# Mutating a minibinder against the UmuC domain of DNA polymerase IV

The target was the UmuC domain of DNA polymerase IV from Actinobacillus pleuropneumoniae serotype 5b.

Target sequence: IIHIDMDCFYAAIEMRENPALIGKPVAVGGSVEGRGVLTTCNYEARKFGLHSAMPTAQALKRCPNLILVPVNMPLYKAVSEQIHQIFRRYTDIVELLSLDEAYLDVTDCRQCSGSATWIAQEIRDAIWNELHLTASAGIAPLKFLAKIASDQNKPNGQFVISPENMTAFIYDLPLKKIPRVG

Starting minibinder: SPRLTPAEQAFADADGEGWEEAFEALLEANGKPASEYSDDEKALVIFRFILRRAGYSEDEVEELVRLAARSGDPADSFLFVSENGLEEYLESQ

A model of the two together, with the target as the first chain:
Amino acid sequence: IIHIDMDCFYAAIEMRENPALIGKPVAVGGSVEGRGVLTTCNYEARKFGLHSAMPTAQALKRCPNLILVPVNMPLYKAVSEQIHQIFRRYTDIVELLSLDEAYLDVTDCRQCSGSATWIAQEIRDAIWNELHLTASAGIAPLKFLAKIASDQNKPNGQFVISPENMTAFIYDLPLKKIPRVG
Amino acid sequence: SPRLTPAEQAFADADGEGWEEAFEALLEANGKPASEYSDDEKALVIFRFILRRAGYSEDEVEELVRLAARSGDPADSFLFVSENGLEEYLESQ
């Protein structure tokens, strides 16, 4: 199983369209007046503790210099369709979770000598070369683990959980019990 | 600290070749045949195992699993807790 997750999808598209945003904290979302929330934000914004679904008003309190961009769903859907066409070069077994996230079952794919790791790298390279966006990937025997794996080398990276290392990876996952601040 | 069940310990000890059998046993110990689990339900069983291994209390584990099930994406719930901690996860709910 390959899990593909586009890096900061809506924000990355907006930064692609307006390069002046690069290096600045950017979020896509609804206005404060409309009681909106963030749909996504880039990594500069995440350093201030911002995340999707956060109320826009709260986000601006945490990050006063945040650049807020209105949602342009037609653009994001069009880009998502281009990405899905890339997936279909490798497999017809695609589970679309959202515009920016999918599971790919490449078990029967013979490209890249049947290597799911190479297939994931080729997909990510195609997305960059053709669309100028980056994606992260996780490769694992189970969907849940593939999704966790895709986060390990994010952004613009991939990570493999092999059957040989799967139980050790699960056992060592860092859910350390942090003392509660009280 | 919470103790792993025999099925959980067997899953934790499984390496490479034995993981599928150990996982199926873990699923069956959770209350129904392994074939009857959806992918989301399988993720919740893994999430429960991880939380119990990390030393969360039974009440904390039950609440977190319930919240993750309602979210519809247990992997995102796990990643949020891993990156931000339990208190921020509960506040975000």
């Amino acid at each position: 199983i390959i899990h593909i997750d586009m890096d900061c999808f809506y924000a990355a598209i907006e930064m692609r369209e307006n390069p002046a945003l690069i290096g600045k904290p950017v979020a896509v979302g609804g206005s404060v007046e409309g009681r909106g929330v963030l749909t996504t934000c880039n990594y500069e914004a995440r350093k201030f503790g911002l995340h999707s679904a956060m109320p826009t008003a709260q986000a601006l309190k945490r990050c006063p210099n945040l650049i807020l961009v209105p949602v342009n769903m037609p653009l994001y859907k069009a880009v998502s369709e281009q990405i899905h066409q890339i997936f279909r070069r490798y497999t017809d077994i695609v589970e679309l979770l959202s515009l920016d996230e999918a599971y790919l079952d490449v078990t029967d794919c013979r490209q890249c000598s049947g290597s799911a790791t190479w297939i994931a790298q080729e997909i990510r390279d195609a997305i960059w070369n053709e669309l100028h966006l980056t994606a992260s990937a996780g490769i694992a025997p189970l969907k849940f683990l593939a999704k966790i794996a895709s986060d390990q080398n994010k952004p613009n990276g991939q990570f493999v959980i092999s059957p040989e290392n799967m139980t050790a990876f699960i056992y060592d996952l860092p859910l350390k019990k942090i003392p509660r601040v009280g | 600290s919470p103790r792993l069940t025999p099925a959980e310990q067997a899953f934790a000890d499984a390496d490479g070749e034995g993981w599928e059998e150990a996982f199926e046993a873990l699923l069956e110990a959770n209350g129904k045949p392994a074939s009857e689990y959806s992918d989301d339900e399988k993720a919740l069983v893994i999430f429960r195992f991880i939380l119990r291994r990390a030393g969360y209390s039974e009440d904390e584990v039950e609440e977190l699993v319930r919240l993750a099930a309602r979210s519809g994406d247990p992997a995102d719930s796990f990643l949020f807790v891993s990156e931000n901690g339990l208190e921020e996860y509960l506040e975000s709910q």

Nothing here was measured in an experiment; structures and binding effects alike were computational predictions.

## S82K

We begin in helix 5 of the binder with S82K, whose predicted effect was positive. Ser82 had hydrogen-bonded to the backbone of target Pro174. Lysine gave up that bond and lay against the proline, while binder Leu86 picked up target Ile178. Lysine has a long hydrocarbon stem beneath its charge, which may have suited the proline ring better than a short hydroxyl did. This variant became the working design.

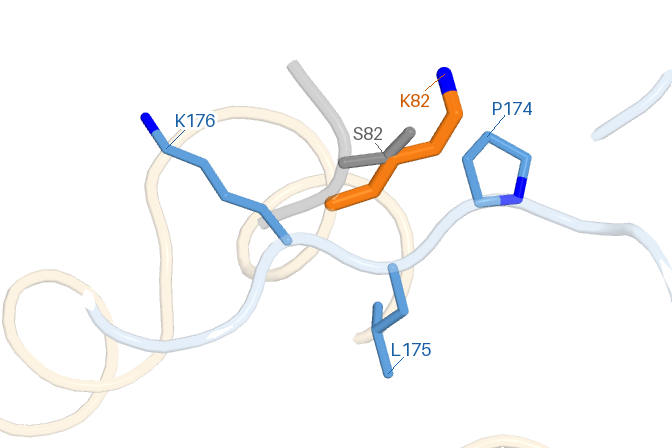
S82K beside target Pro174, Leu175 and Lys176, with the old side chain gray, the new one orange and target residues blue. Throughout, dashed lines are the polar contacts of just the one model drawn; the text counts only contacts that most of the models share.

## K82R

At the same position, K82R made no appreciable difference in silico. Arginine kept the contact with target Pro174 and added a salt bridge to Asp151. Other contacts came and went, and the one between binder Leu86 and target Ile178 was among the losses. Notice that a new salt bridge did not guarantee a net gain. Lys82 stayed.

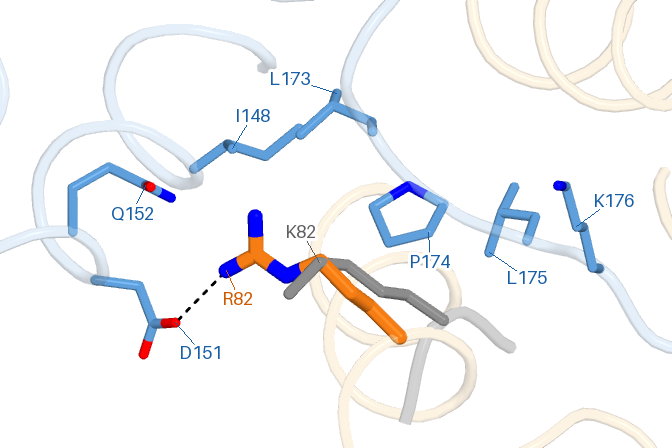
K82R with target residues including Asp151 and Pro174.

## I46Y+E60M

Next came I46Y+E60M, in helices 3 and 4, which was computed to be unfavorable. Binder Ile46 had rested against target Phe144 and Ile170; tyrosine kept Phe144 but traded Ile170 for Leu145. Met60 reached target Arg180, where glutamate had had no steady partner, and the binder shifted. A bulky, hydroxyl-tipped ring may have fitted the nonpolar patch poorly, though either mutation could have been responsible.

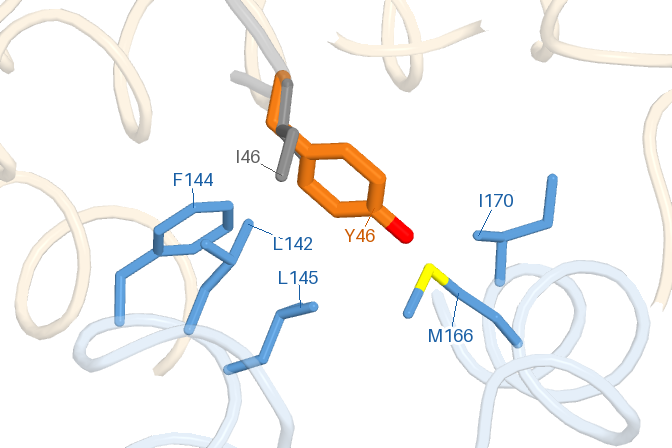
I46Y among target Leu142, Phe144, Leu145, Met166 and Ile170.

## I50H

I50H, in helix 3, had a large negative predicted effect. Binder Ile50 had sat among target Phe144, Ile170 and Leu175, all hydrophobic. With histidine there, the binder could not be placed reliably, so there were no new contacts to read. The likely lesson was that this greasy cluster tolerated a polar ring badly, since burying its nitrogens without hydrogen-bond partners is costly.

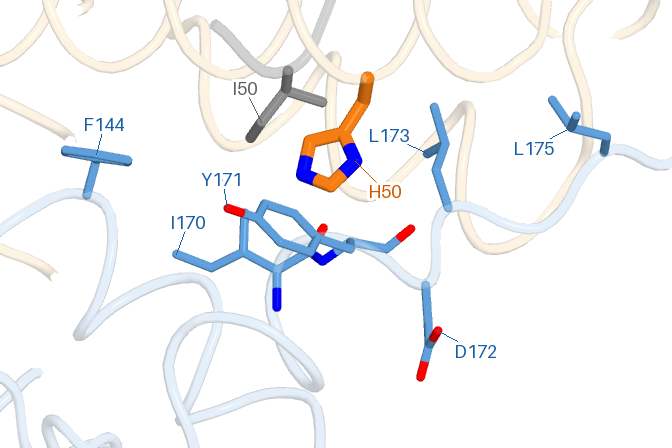
I50H with target residues including Phe144, Ile170 and Leu175.

## R53K+F78I

R53K+F78I came out computationally level with the working design. In binder helix 3, Arg53 had hydrogen-bonded to the backbones of target Tyr171 and Leu173; lysine held only Tyr171. In helix 5, Ile78 kept phenylalanine's contacts with target Phe144 and Ile148 but lost Leu173. New salt bridges, from binder Glu60 to target Lys177 and binder Lys82 to target Asp151, may have offset the losses. The pair was not kept.

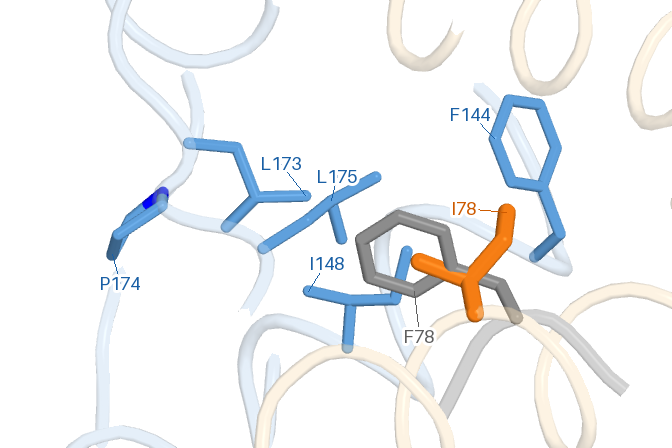
F78I with target residues including Phe144, Ile148 and Leu173.

## F11H+W19M

In helices 1 and 2, F11H+W19M underperformed in silico. Binder Phe11 had covered target Met166, Thr167 and Ile170, and Trp19 had covered target Pro141, Pro163 and Met166. Now the binder moved: His11 hydrogen-bonded to target Asp172, and Met19 lay by target Thr167 and Ala168. The salt bridge from binder Asp39 to target Lys143 disappeared too. Together, the original aromatics probably helped hold the binder in register.

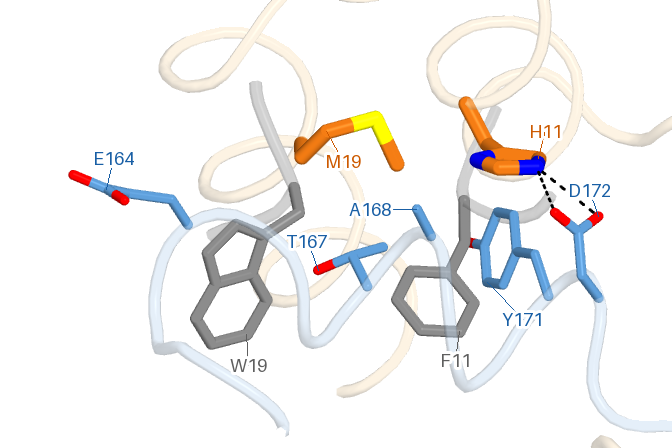
F11H+W19M near target Thr167, Ala168, Tyr171 and Asp172, with the old binder laid onto the new pose.

## A12L+K82F

The variant A12L+K82F was expected to be a weaker binder. In helix 1, Leu12 touched target Tyr171, just as alanine had, and Phe82 met target Leu173 as well as Pro174. However, the pose changed, and binder Ile50 left target Leu175. The added bulk may have disturbed existing packing, although the two mutations could not be judged separately.

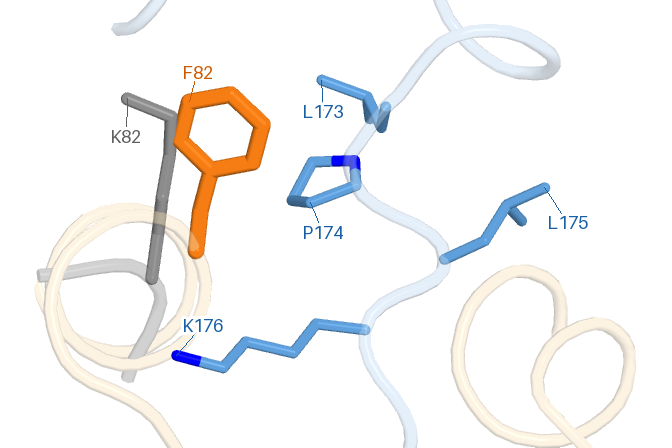
K82F beside target Leu173, Pro174, Leu175 and Lys176.

## G18D

For G18D, in helix 2, the predicted effect was neutral. Neither glycine nor aspartate made lasting contact with the target, which may explain why the charge was tolerated. The binder did settle differently, with its Ile50 exchanging target Leu175 for Leu173, but the working design was left as it was.

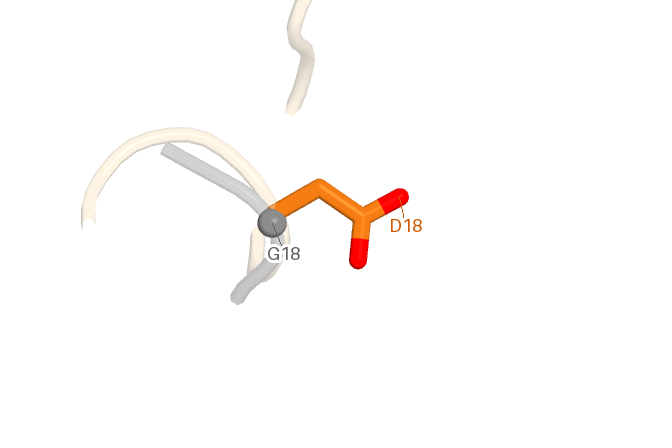
G18D with the old binder laid onto the new pose and no target residue close enough to draw.

## A12W

Back in helix 1, A12W was computed to be unfavorable. The small alanine had been tucked against target Tyr171, whereas tryptophan lay on Thr167 instead. Farther away, binder Ile50 lost target Leu175 and binder Leu86 lost target Ile178. Read alongside the variant carrying leucine here, this suggested that position 12 was best left small.

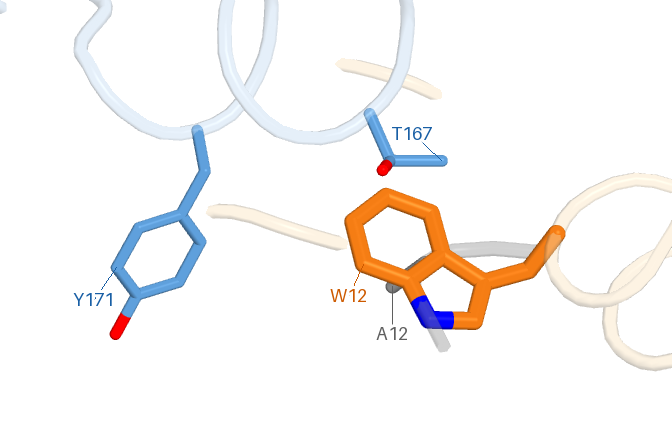
A12W beside target Thr167 and Tyr171.

## K82M+L86M

K82M+L86M neither outperformed nor underperformed in silico. In a shifted pose, Met82 touched target Leu173 and Lys177 in place of Pro174. In helix 6, Met86 found no steady partner, where leucine had met target Ile178. Methionine is long and flexible but uncharged, so the tie hinted that position 82 did not strictly need a charge. Neither mutation was adopted.

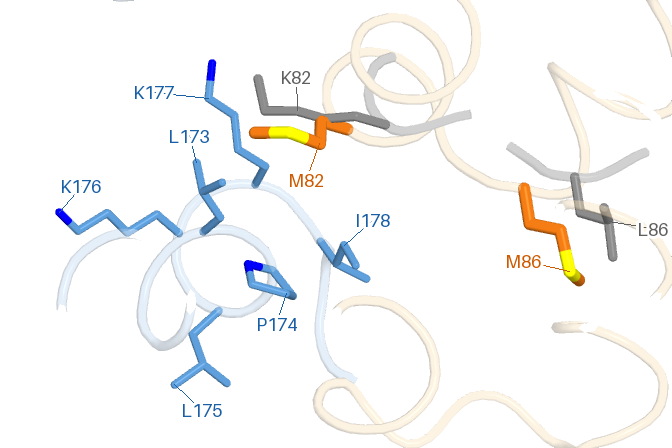
K82M+L86M along the target stretch from Leu173 to Ile178.

## F11T+D73M

The predicted effect of F11T+D73M was negative, and no trustworthy arrangement of the complex emerged. Threonine removed the binder ring that had covered target Met166, Thr167 and Ile170. Methionine removed a loop carboxylate that had hydrogen-bonded to target Tyr103 and formed a salt bridge with Lys147. Either loss, hydrophobic or polar, could plausibly have done the damage.

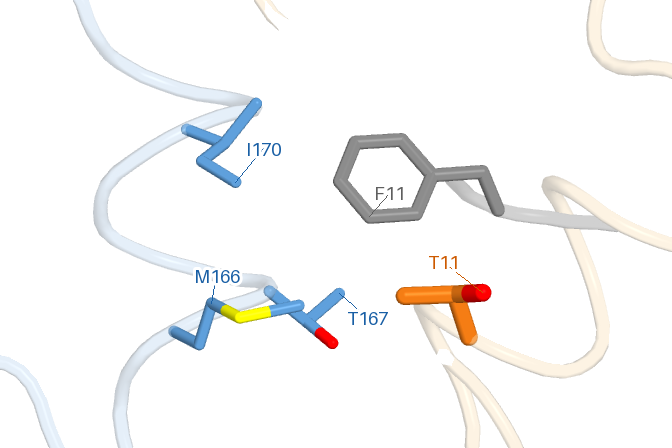
F11T with target Met166, Thr167 and Ile170.

## R53K+E62D

R53K+E62D left predicted binding essentially unchanged. Once again, binder Lys53 kept the backbone hydrogen bond and packing at target Tyr171, without arginine's bond to Leu173. Position 62, in helix 4, had no regular target contact with either acid. These charge-preserving swaps seemed to be tolerated, but they were not carried forward.

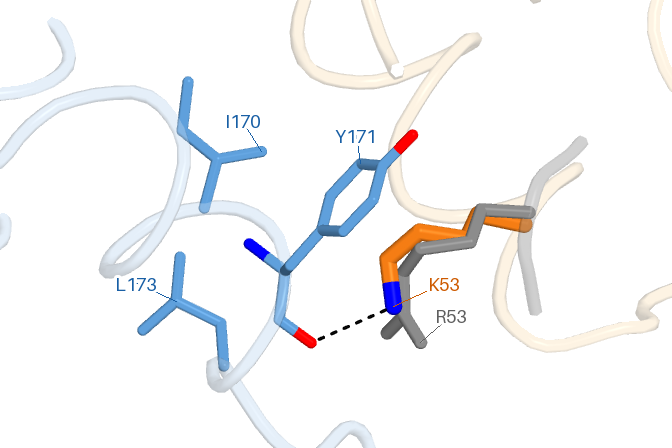
R53K beside target Ile170, Tyr171 and Leu173.

## K82N

On its own, K82N gave what was expected to be a weaker binder. Asn82 made a backbone hydrogen bond to target Lys177 but gave up lysine's contact with Pro174. Binder Ile50 and Leu86 also parted from target Leu175 and Ile178, respectively. Like the original serine, asparagine is short and polar, which supported the idea that a longer hydrocarbon stem helped here.

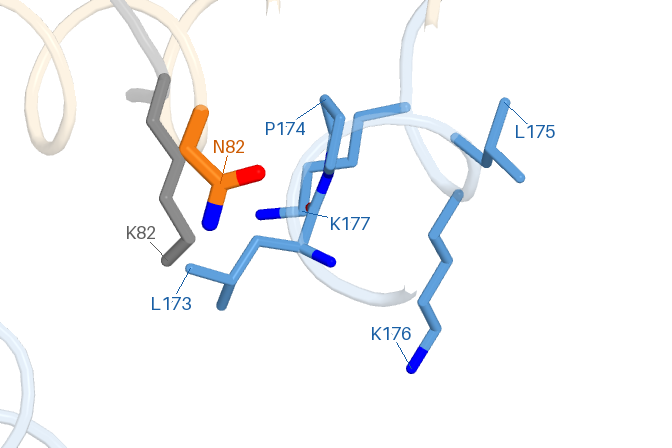
K82N along the target stretch from Leu173 to Lys177.

## D39Y+L79K

D39Y+L79K underperformed by a wide margin in silico, and the binder's position became uncertain. In helix 3, Asp39 had formed a salt bridge with target Lys143, which tyrosine could not replace. In helix 5, Leu79 had leaned on target Asp151. You might expect lysine to suit that acid, but no such pairing could be established. Both mutations made the binder more positive near target Lys143 and Lys147, one possible reason for the drop.

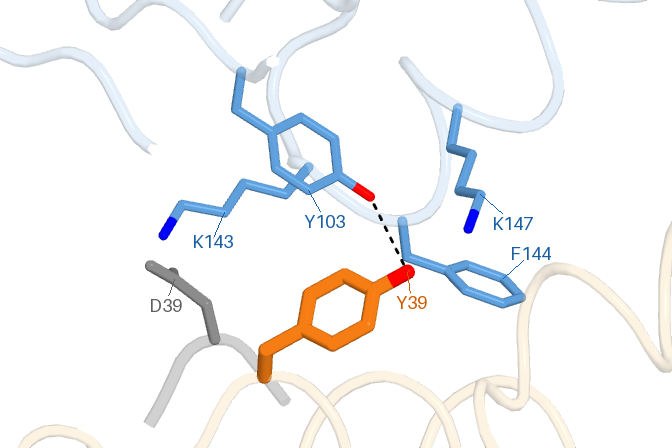
D39Y with target Tyr103, Lys143, Phe144 and Lys147.

## F78I+K82Q

Within helix 5, F78I+K82Q was computed to be unfavorable. Ile78 retained target Ile148 but lost Phe144 and Leu173. Gln82 hydrogen-bonded to the backbone of target Pro174 and touched Leu173 and Leu175. F78I had appeared earlier in a neutral pair, so the cost may have come from glutamine, or from isoleucine's thinner packing in this combination.

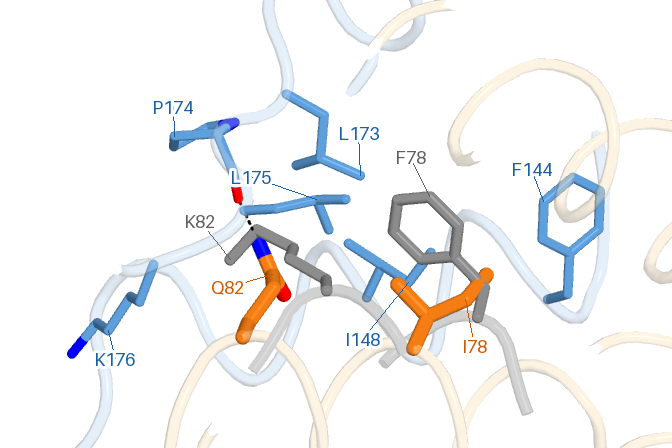
F78I+K82Q with target residues including Phe144, Ile148, Leu173 and Pro174.

## L51A+A54N

Within helix 3, L51A+A54N outperformed the working design in silico. Ala54 had only grazed target Leu175 and Lys177. Asparagine hydrogen-bonded to the backbones of target Leu173 and Leu175 and nestled against Pro174 and Leu175. Position 51 made only glancing contact with target Leu175, before and after.

An amide can both donate and accept hydrogen bonds, which suits a loop with exposed backbone. That made Asn54 an appealing explanation, but neither mutation was tested alone. Both joined S82K in the working design.

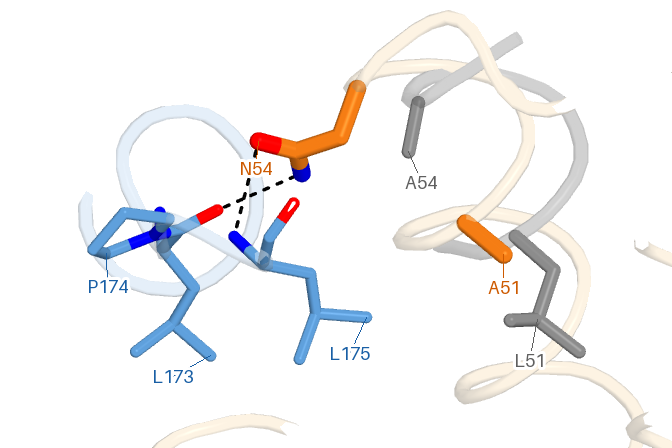
L51A+A54N beside target Leu173, Pro174 and Leu175.

## R53K+Y56F

R53K+Y56F had a slightly positive predicted effect. Binder Arg53 had been hydrogen-bonding to target Tyr171; lysine bonded to that residue's backbone and stayed against it. In the following binder loop, Tyr56 had touched target Leu175 and bonded to the backbone of Lys176. Phenylalanine lost the bond but lay along Leu175, Lys176 and Lys177. Broader packing may have helped, though the small gain belonged to the pair, and both were carried forward.

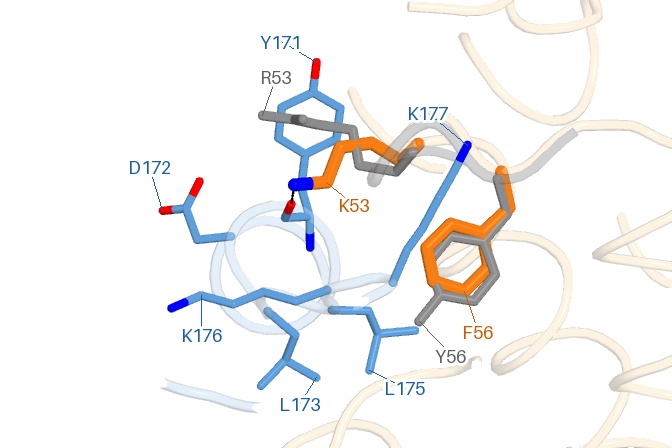
R53K+Y56F with target residues including Tyr171, Leu175, Lys176 and Lys177.

## G16H+L79W

G16H+L79W was expected to be a much weaker binder. In the loop after helix 1, His16 pressed against target Pro163 and Glu164, which glycine had only brushed. Trp79 met the same target residues as leucine, Ile148 and Asp151. Meanwhile, binder Trp19 lost target Leu142, Asp39 lost its salt bridge to target Lys143, and Lys53 lost its bond to target Tyr171. One or both larger side chains may have pried these contacts apart, and the variant was set aside.

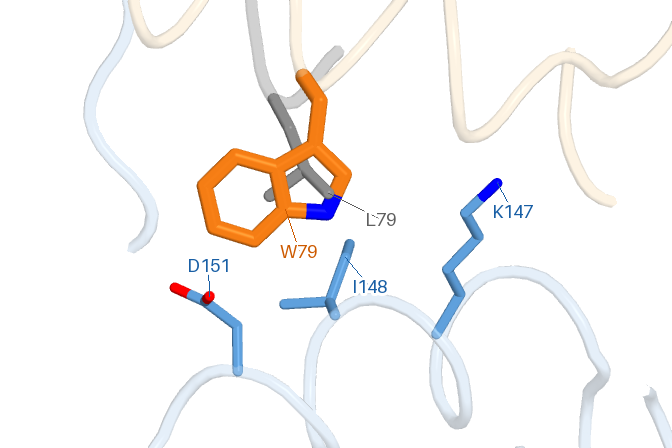
L79W beside target Lys147, Ile148 and Asp151.

## L51A+R53K+A54N+Y56F+S82K

The best design overall carried these five mutations. It was expected to be a far stronger binder than the starting design, although its interface was modelled with only moderate confidence.

Final sequence: SPRLTPAEQAFADADGEGWEEAFEALLEANGKPASEYSDDEKALVIFRFIARKNGFSEDEVEELVRLAARSGDPADSFLFVKENGLEEYLESQ

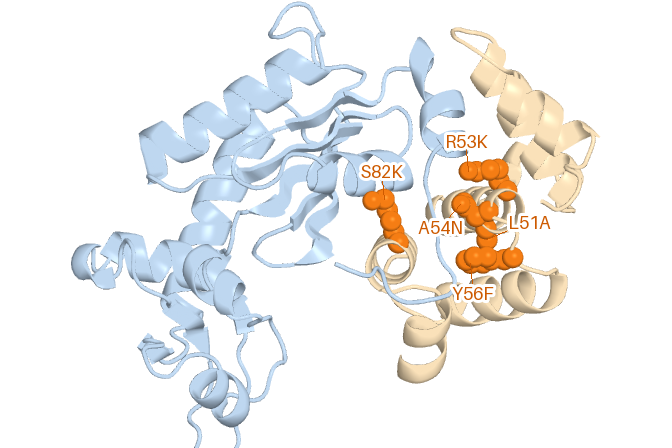
The whole final complex, with the target pale blue, the binder pale orange and the side chains that differ from the start as orange spheres.

So what did this target want? The predictions favored a hydrophobic center, with binder Ile46, Ile50 and Phe78 over the surface formed by target Phe144, Ile148, Ile170, Leu173 and Leu175. Beside it, they favored aromatics at binder positions 11 and 19, around target Met166, and acids at 39 and 73, facing target Lys143 and Lys147. Much of that evidence came from paired mutations.

Along the target stretch from Tyr171 to Lys177, they favored backbone hydrogen bonds combined with close packing. On the binder, that meant asparagine at 54 together with alanine at 51, lysine or arginine at 53, an aromatic ring at 56, and a long, flexible side chain such as lysine at 82.

They argued against a polar ring at binder position 50, short polar residues at 82 and bulk at 12. They also disfavored combinations that removed the flanking aromatics or acids, or that enlarged positions 16 and 79 together.